Interviewer: What is the target, and where does the binder sit?

Designer: It is an AraC family transcriptional regulator from Phytoactinopolyspora, possibly just one domain. A nanobody is modelled against several helices and a long N-terminal loop. All structures and binding outcomes here are computed, not measured.

Interviewer: Each chain is numbered sequentially, without antibody numbering.

The target is: MLDDAIGPDGQPVPDLELDLDVPDYVEHALRIIHKNPTEVISTAQLAQQVSIGERSLQLRFKRHLGVTPMAYVRAVRLDRIREILIDSRPGHGPTLDRISREWGFNHYGHFAAEYRNRFGERPNETLRRRPDATAT

The starting nanobody is: QVKLEESGGGLVQAGRSLRLSCAASEHLSDIILMGWFRQAPGKERESVAVIIIGGGSTSYADSVKGRFTISRDNAKKTLYLQMNSLKPEDTAVYYCAAKRVDRPGGKSWGQGTQVTVSS

A model of the two together, with the target as the first chain:
Amino acid sequence: MLDDAIGPDGQPVPDLELDLDVPDYVEHALRIIHKNPTEVISTAQLAQQVSIGERSLQLRFKRHLGVTPMAYVRAVRLDRIREILIDSRPGHGPTLDRISREWGFNHYGHFAAEYRNRFGERPNETLRRRPDATAT
Amino acid sequence: QVKLEESGGGLVQAGRSLRLSCAASEHLSDIILMGWFRQAPGKERESVAVIIIGGGSTSYADSVKGRFTISRDNAKKTLYLQMNSLKPEDTAVYYCAAKRVDRPGGKSWGQGTQVTVSS
């Protein structure tokens, strides 16, 4: 029934049944992150909320999800920001500095680089384009 | 309610390639996993590849490892399955699926796209 999330080389893999085969506290941590990603400001805080040590949470996120907890949080934040930018009018959207700070990015340059790495375009380029309402 | 729609299937010769796409009809910020599954005639549906959306980690069935690549265009919210070196045993209906963070009722499935690999 339970498949370990460790692949044949000892590296972590996702559950092939389209379900995370992870400890309950990792699933709880994921629910916390996705519900309010701006409220998760550190791995230590998140670990405390799910009643586990910070190091253990780091290891489990790396093992089962392939990233650190805060890297996962930032990815969720970036996805939320992009959806806001796509839904805004081109040329009339929120200031990028303000939205990046609202979503917990302290340095605009770092935010813009992370955004570009994830989406292949800069945040202001997203604002200049019409929203892509379909994949065609 | 998430609606998924697959495309890119068809008839192809063995040894050739196809790329499947799966488009989502709605905002998907709470998706944690996406994957491709397939069902051959007379067989049970099986996992092909899964990707964790937040971290990008991937997993593959042994039968497709090294030949298939799952990926997601985060900007377009589109899931892809690149299928190289296709074999007749890859013939199946391919389904896209997504799991949201909410466990009860958190899985969504597409209608499927047929892939037929001829010798």
């Amino acid at each position: 029934m339970l498949d370990d999330a460790i692949g044949p080389d000892g590296q972590p893999v996702p559950d092939l049944e389209l379900d995370l085969d992870v400890p309950d506290y990792v699933e709880h941590a994921l629910r916390i992150i996705h519900k309010n990603p701006t409220e998760v400001i550190s791995t230590a805080q998140l670990a405390q909320q799910v009643s586990i040590g910070e190091r253990s949470l780091q290891l489990r996120f790396k093992r089962h999800l392939g990233v650190t907890p805060m890297a996962y949080v930032r990815a969720v934040r970036l996805d939320r920001i992009r959806e806001i930018l796509i839904d805004s009018r081109p040329g009339h959207g929120p200031t990028l500095d303000r939205i990046s700070r609202e979503w917990g990015f302290n340095h605009y340059g770092h935010f813009a680089a992370e955004y570009r790495n994830r989406f292949g375009e800069r945040p202001n380029e997203t604002l200049r384009r019409r929203p892509d309402a379909t994949a065609t | 309610q998430v609606k998924l729609e697959e495309s890119g299937g068809g008839l192809v010769q063995a040894g050739r390639s196809l790329r499947l796409s799966c488009a989502a009809s709605e905002h998907l910020s709470d998706i944690i996993l996406m994957g491709w599954f397939r069902q051959a005639p007379g067989k049970e549906r099986e996992s092909v590849a899964v990707i964790i959306i937040g971290g990008g980690s991937t997993s593959y069935a042994d039968s497709v490892k090294g030949r298939f690549t799952i990926s997601r265009d985060n900007a377009k919210k589109t899931l892809y399955l690149q299928m190289n070196s296709l074999k007749p045993e890859d013939t199946a209906v391919y389904y896209c699926a997504a799991k949201r963070v909410d466990r009860p009722g958190g899985k969504s499935w597409g209608q499927g796209t047929q892939v037929t690999v001829s010798s």

Say we change the binder's Gly54 to Arg and Lys99 to Asn. Gain, loss, or no real change?

Designer: A large predicted loss. Originally, CDR2's Gly54 skims target Tyr72, Ala75 and Arg118, while CDR3's Lys99 rests on target Leu18. The mutant has no reliable pose, so contacts cannot say why.

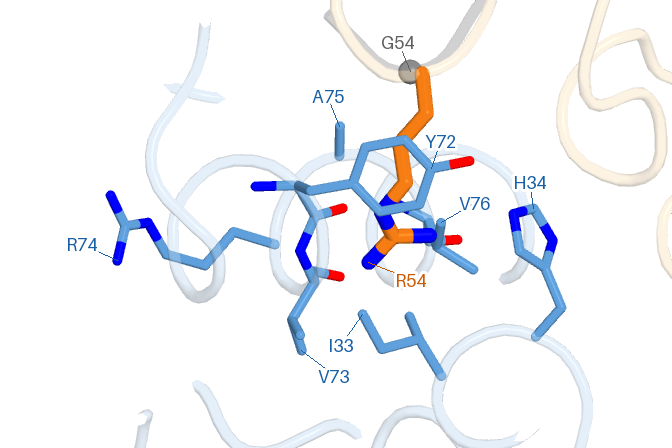
Gly54 to Arg, overlaid on the earlier pose near target Tyr72 and Ala75, with old side chains gray, new ones orange and target residues blue. Each close-up shows one of several predicted models, with close polar atoms joined by dashes; only those that persist from model to model count as bonds in the text.

Interviewer: Do Ser59 to His and Lys107 to Arg weaken or strengthen binding?

Designer: Neither; predicted binding is about steady, so both are dropped. In a shifted pose, CDR2's position 59 loses target Leu16, while CDR3's Arg107 forms salt bridges with target Asp15 and Asp19. These may offset each other.

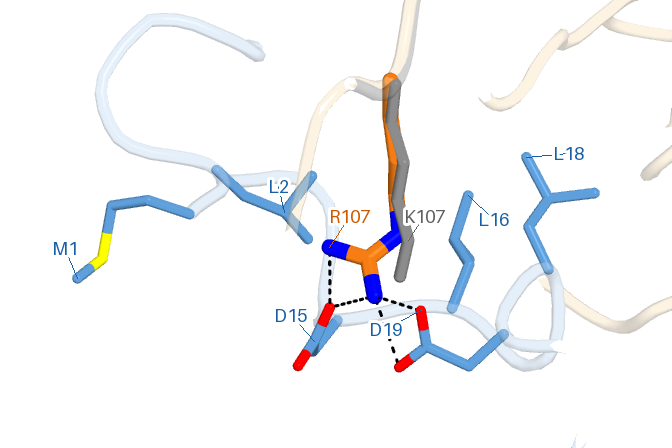
Lys107 to Arg near target Asp15 and Asp19, with the old binder overlaid on the new pose.

Interviewer: How does a mutant with Leu33 to Phe, Val50 to Pro and Ser59 to Asn fare?

Designer: Worse, by prediction. The original residues cover the target loop's Leu16, Leu18 and Leu20. Proline might distort its strand, but there is no trustworthy pose to check.

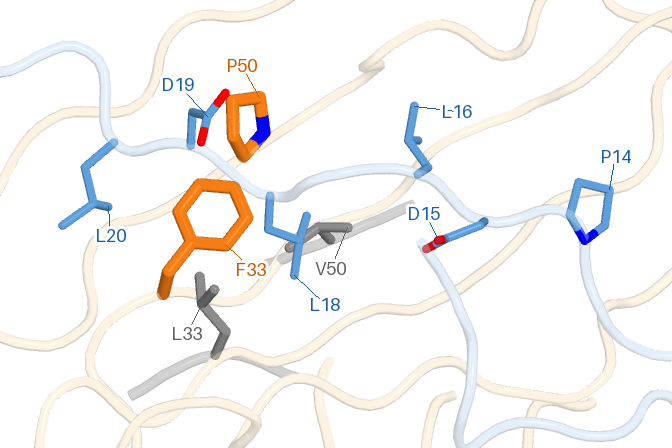
Leu33 to Phe and Val50 to Pro near target Leu16, Leu18 and Leu20.

Interviewer: Would you expect Gly55 to Ala to destabilise the complex?

Designer: No, it is predicted to be stabilised, and this becomes the running best. The CDR2 glycine only grazes target Val67, whereas alanine's methyl settles against it, plausibly a useful hydrophobic contact. The pose also shifts, and binder Gly54 gains a backbone hydrogen bond to target Arg118.

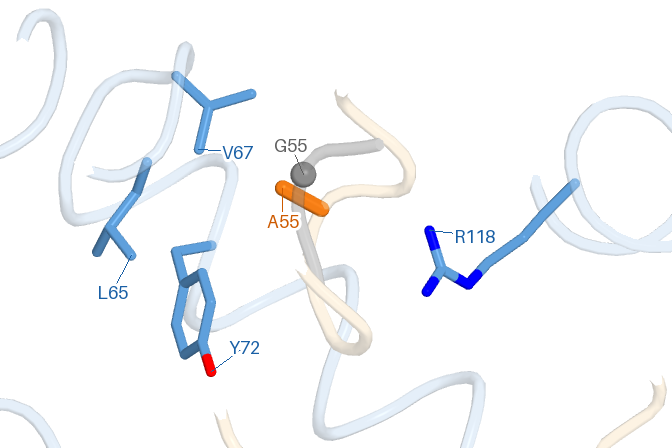
Gly55 to Ala beside target Leu65, Val67 and Tyr72.

Interviewer: Is complex formation favoured or disfavoured by Ile32 to Phe?

Designer: Neither, in the predictions, so isoleucine stays. The ring extends this CDR1 contact from target Leu30 to Arg31 and His34. However, the pose moves and binder Ser29 loses its backbone hydrogen bond to His34, perhaps cancelling any benefit.

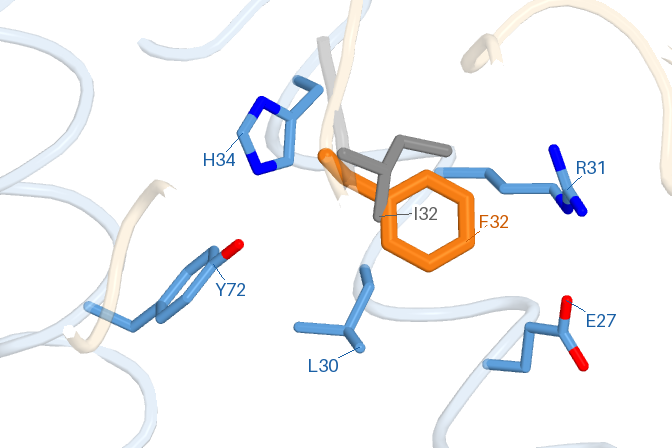
Ile32 to Phe near target Leu30, Arg31 and His34, with the old binder overlaid on the new pose.

Interviewer: Should I expect Gly54 to Tyr, Val101 to Ile and Gly105 to Lys to boost binding?

Designer: Yes, a boost is predicted, and all three carry forward. Tyr54 keeps the backbone bond and nestles among target His34, Tyr72, Val76 and Asp79. In CDR3, Ile101 retains target His34 but not Arg31, and Lys105 loses glycine's backbone bond to target Glu27. The ring filling empty space is the likeliest explanation, though it is not isolated.

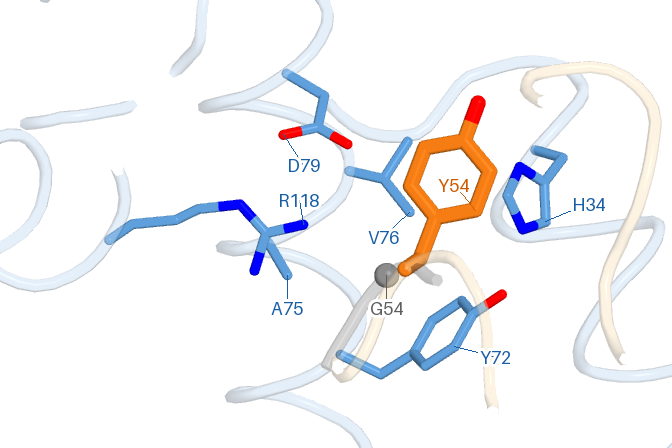
Gly54 to Tyr among target His34, Tyr72, Val76 and Asp79.

Interviewer: Say we introduce Leu33 to Tyr and Lys105 to Ser. Gain or loss?

Designer: No real predicted change, so neither is kept. Either side chain at CDR1's position 33 lies against target Leu20, and position 105 gives up only a glancing touch on target Glu27.

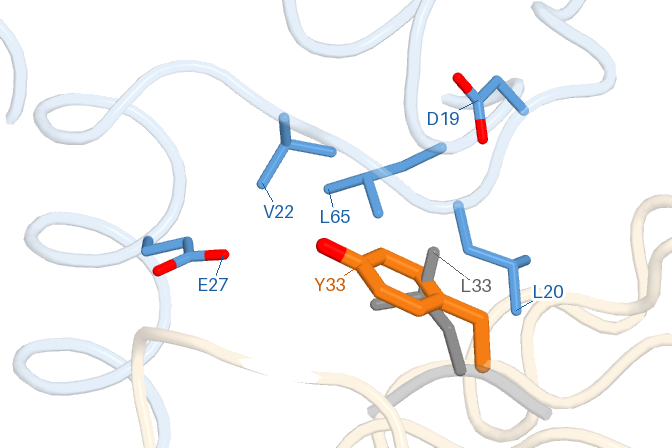
Leu33 to Tyr beside target Leu20.

Interviewer: Do Tyr54 to Asn and Ile101 to His weaken or strengthen binding?

Designer: They greatly weaken predicted binding. Asn54 hydrogen-bonds to target Asp79 but no longer reaches His34, which the binder's His101 still meets in a shifted pose. A polar bond may be a poor substitute for the ring's broad surface, although histidine could share the blame.

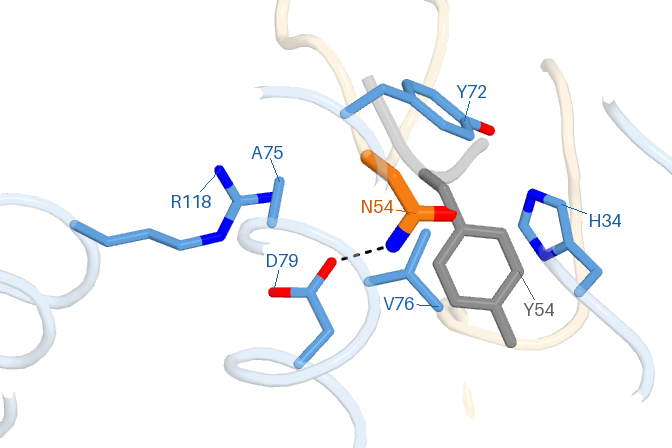
Tyr54 to Asn near target His34, Tyr72 and Asp79.

Interviewer: How do Val50 to Arg, Thr58 to Val and Ser59 to Tyr fare against the running best?

Designer: They are predicted to fare worse. In CDR2, positions 50 and 59 trade packing against target Leu16, Leu18 and Leu20 for hydrogen bonds to the target backbone, and Val58 makes no lasting contact. The pose shifts, and leaving those leucines is probably costly.

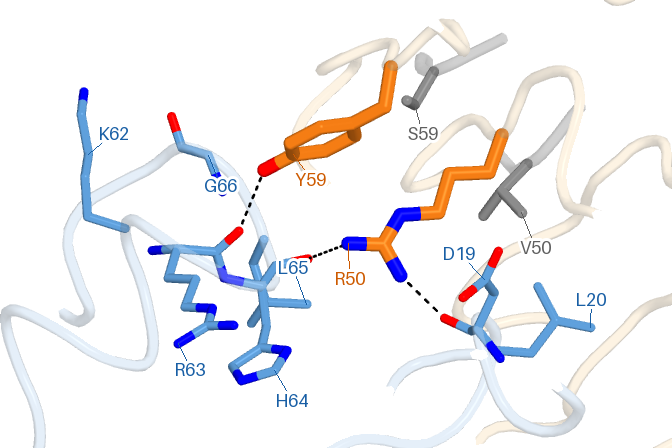
Ser59 to Tyr and Val50 to Arg near target Asp19, His64 and Gly66.

Interviewer: Would Tyr54 to Ala, Ala55 to Gly and Lys105 to Gly destabilise the complex?

Designer: Yes, that is the prediction. Ala54 keeps target Tyr72 but loses His34, Val76 and Asp79, while Gly55 hardly reaches target Val67. Position 105 remains peripheral, so the thinner CDR2 surface seems responsible.

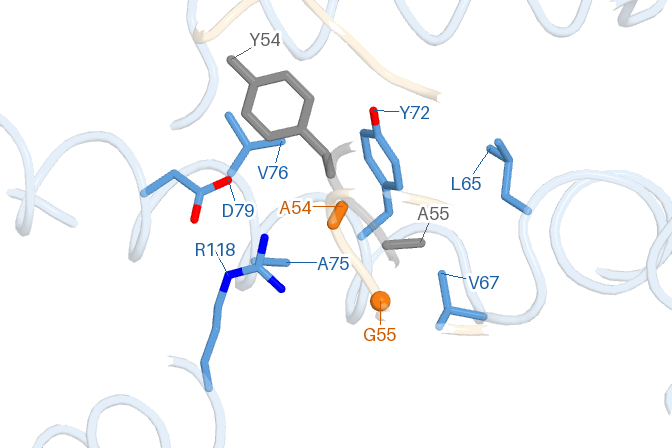
Tyr54 to Ala and Ala55 to Gly near target Val67, Tyr72 and Val76.

Interviewer: Is complex formation favoured by Tyr54 to Leu, Gly56 to Ser and Ile101 to Tyr?

Designer: Disfavoured, as modelled. Leu54 contacts target Tyr72, Ala75 and Val76 but misses His34 and Asp79. Binder Ser56 finds no partner, and Tyr101 keeps target His34. Hydrophobicity alone may be insufficient at 54, though the other edits could matter.

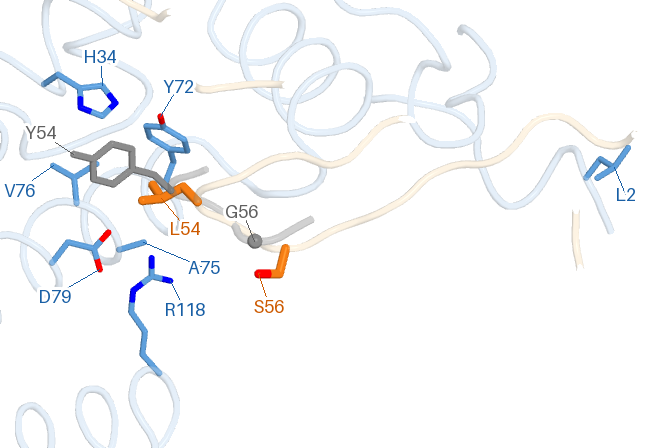
Tyr54 to Leu and Gly56 to Ser, with target Tyr72, Ala75 and Val76.

Interviewer: Should I expect a boost from Ser59 to Asn and Arg100 to Ser?

Designer: Yes, one is predicted, and both join the running best. Asn59 preserves contact with target Leu16 and Leu18, and its amide adds a hydrogen bond to Leu16's backbone. CDR3's position 100 has no stable contact either way, but could act indirectly.

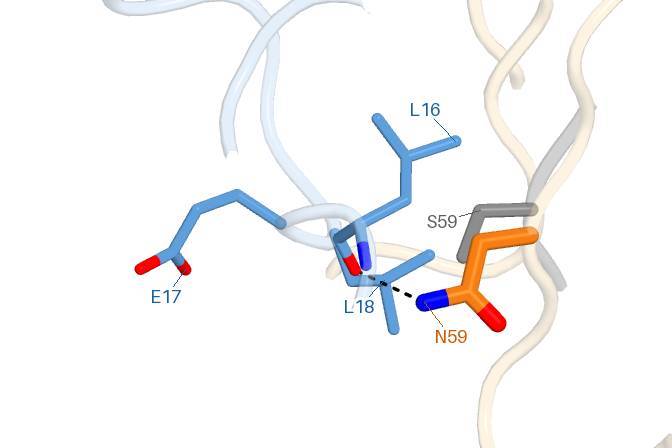
Ser59 to Asn beside target Leu16, Glu17 and Leu18.

Interviewer: Say we pair Ile32 to Phe with Arg103 to Gln. Gain or loss?

Designer: A predicted loss. Phe32 leans on target Leu30, while CDR3's Gln103 loses arginine's faint contact with target Glu27. Phe32 is neutral in an earlier background, so the missing charge attraction is a suspect.

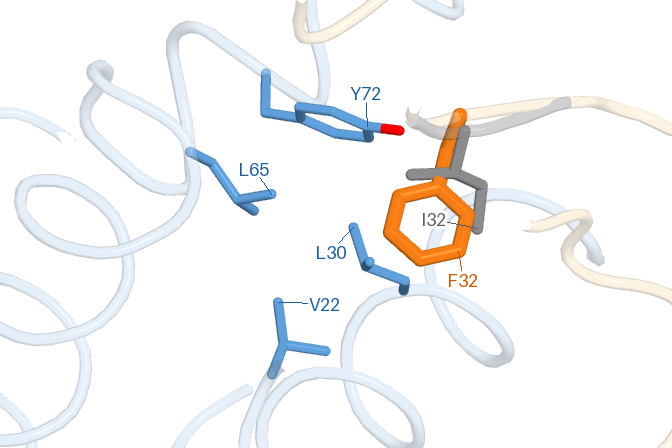
Ile32 to Phe near target Leu30 and Tyr72.

Interviewer: Do Ser29 to Phe, Gly35 to Met and Pro104 to Lys weaken or strengthen binding?

Designer: They strengthen predicted binding, and all are kept. In CDR1, Phe29 turns an idle position into one lying across target Asp79, Arg80 and Glu83, with a backbone bond to His34. Met35 reaches target Leu16, while CDR3's Lys104 has no steady partner. The pose shifts, and binder Tyr54 gains a hydrogen bond to target Asp79. Added CDR1 packing plausibly helps, but no edit is isolated.

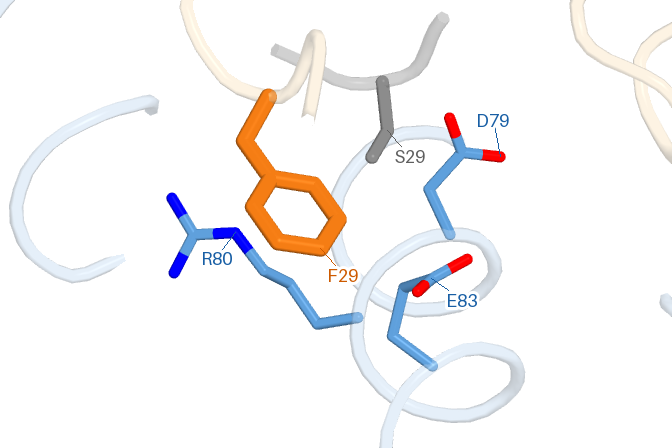
Ser29 to Phe near target Asp79, Arg80 and Glu83, with the old binder overlaid on the new pose.

Interviewer: How does the Ser57 to Gly mutant fare?

Designer: Worse, in the prediction. This CDR2 serine hydrogen-bonds to the backbone of target Leu65. Glycine loses that bond and may also loosen the loop.

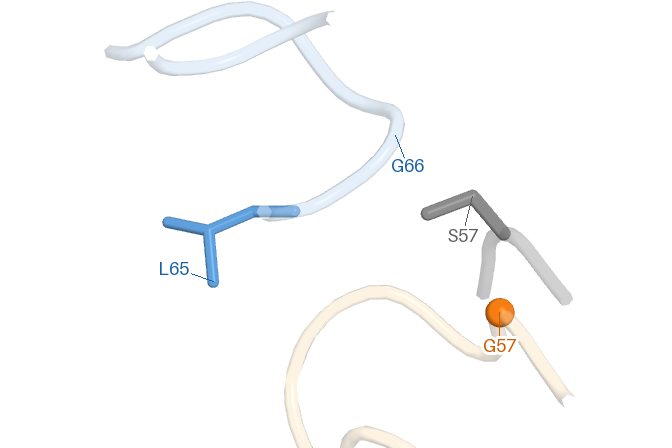
Ser57 to Gly beside target Leu65 and Gly66.

Interviewer: Which design is best overall?

Designer: The one carrying Phe29, Met35, Tyr54, Ala55, Asn59, Ser100, Ile101, Lys104 and Lys105. It is predicted to be far better than the start, with a confidently modelled interface.

Its sequence is: QVKLEESGGGLVQAGRSLRLSCAASEHLFDIILMMWFRQAPGKERESVAVIIIYAGSTNYADSVKGRFTISRDNAKKTLYLQMNSLKPEDTAVYYCAAKSIDRKKGKSWGQGTQVTVSS

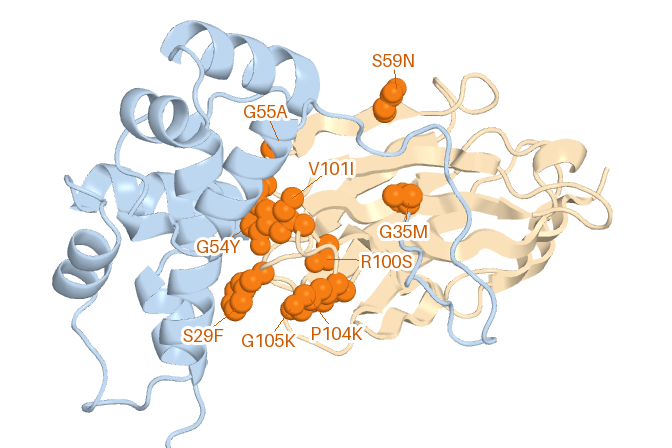
The final complex, target pale blue and binder pale orange, with side chains that differ from the start as orange spheres.

Interviewer: What does this target want from a binder?

Designer: The predictions favour a close-fitting CDR2: tyrosine at 54 between target His34, Tyr72 and Asp79, alanine at 55 against target Val67, and serine at 57 bonding to the target backbone. Single edits support 55 and 57; the case for 54 rests on combined edits.

They also appear to favour an aromatic at binder position 29, hydrophobic residues at 33, 35 and 50 over the target's loop leucines, asparagine at 59, and arginine at 103 near target Glu27. They argue against replacing Tyr54, putting glycine at 55 or 57, or placing proline or arginine at 50. Extra polar bonds seem a poor trade when they cost hydrophobic packing.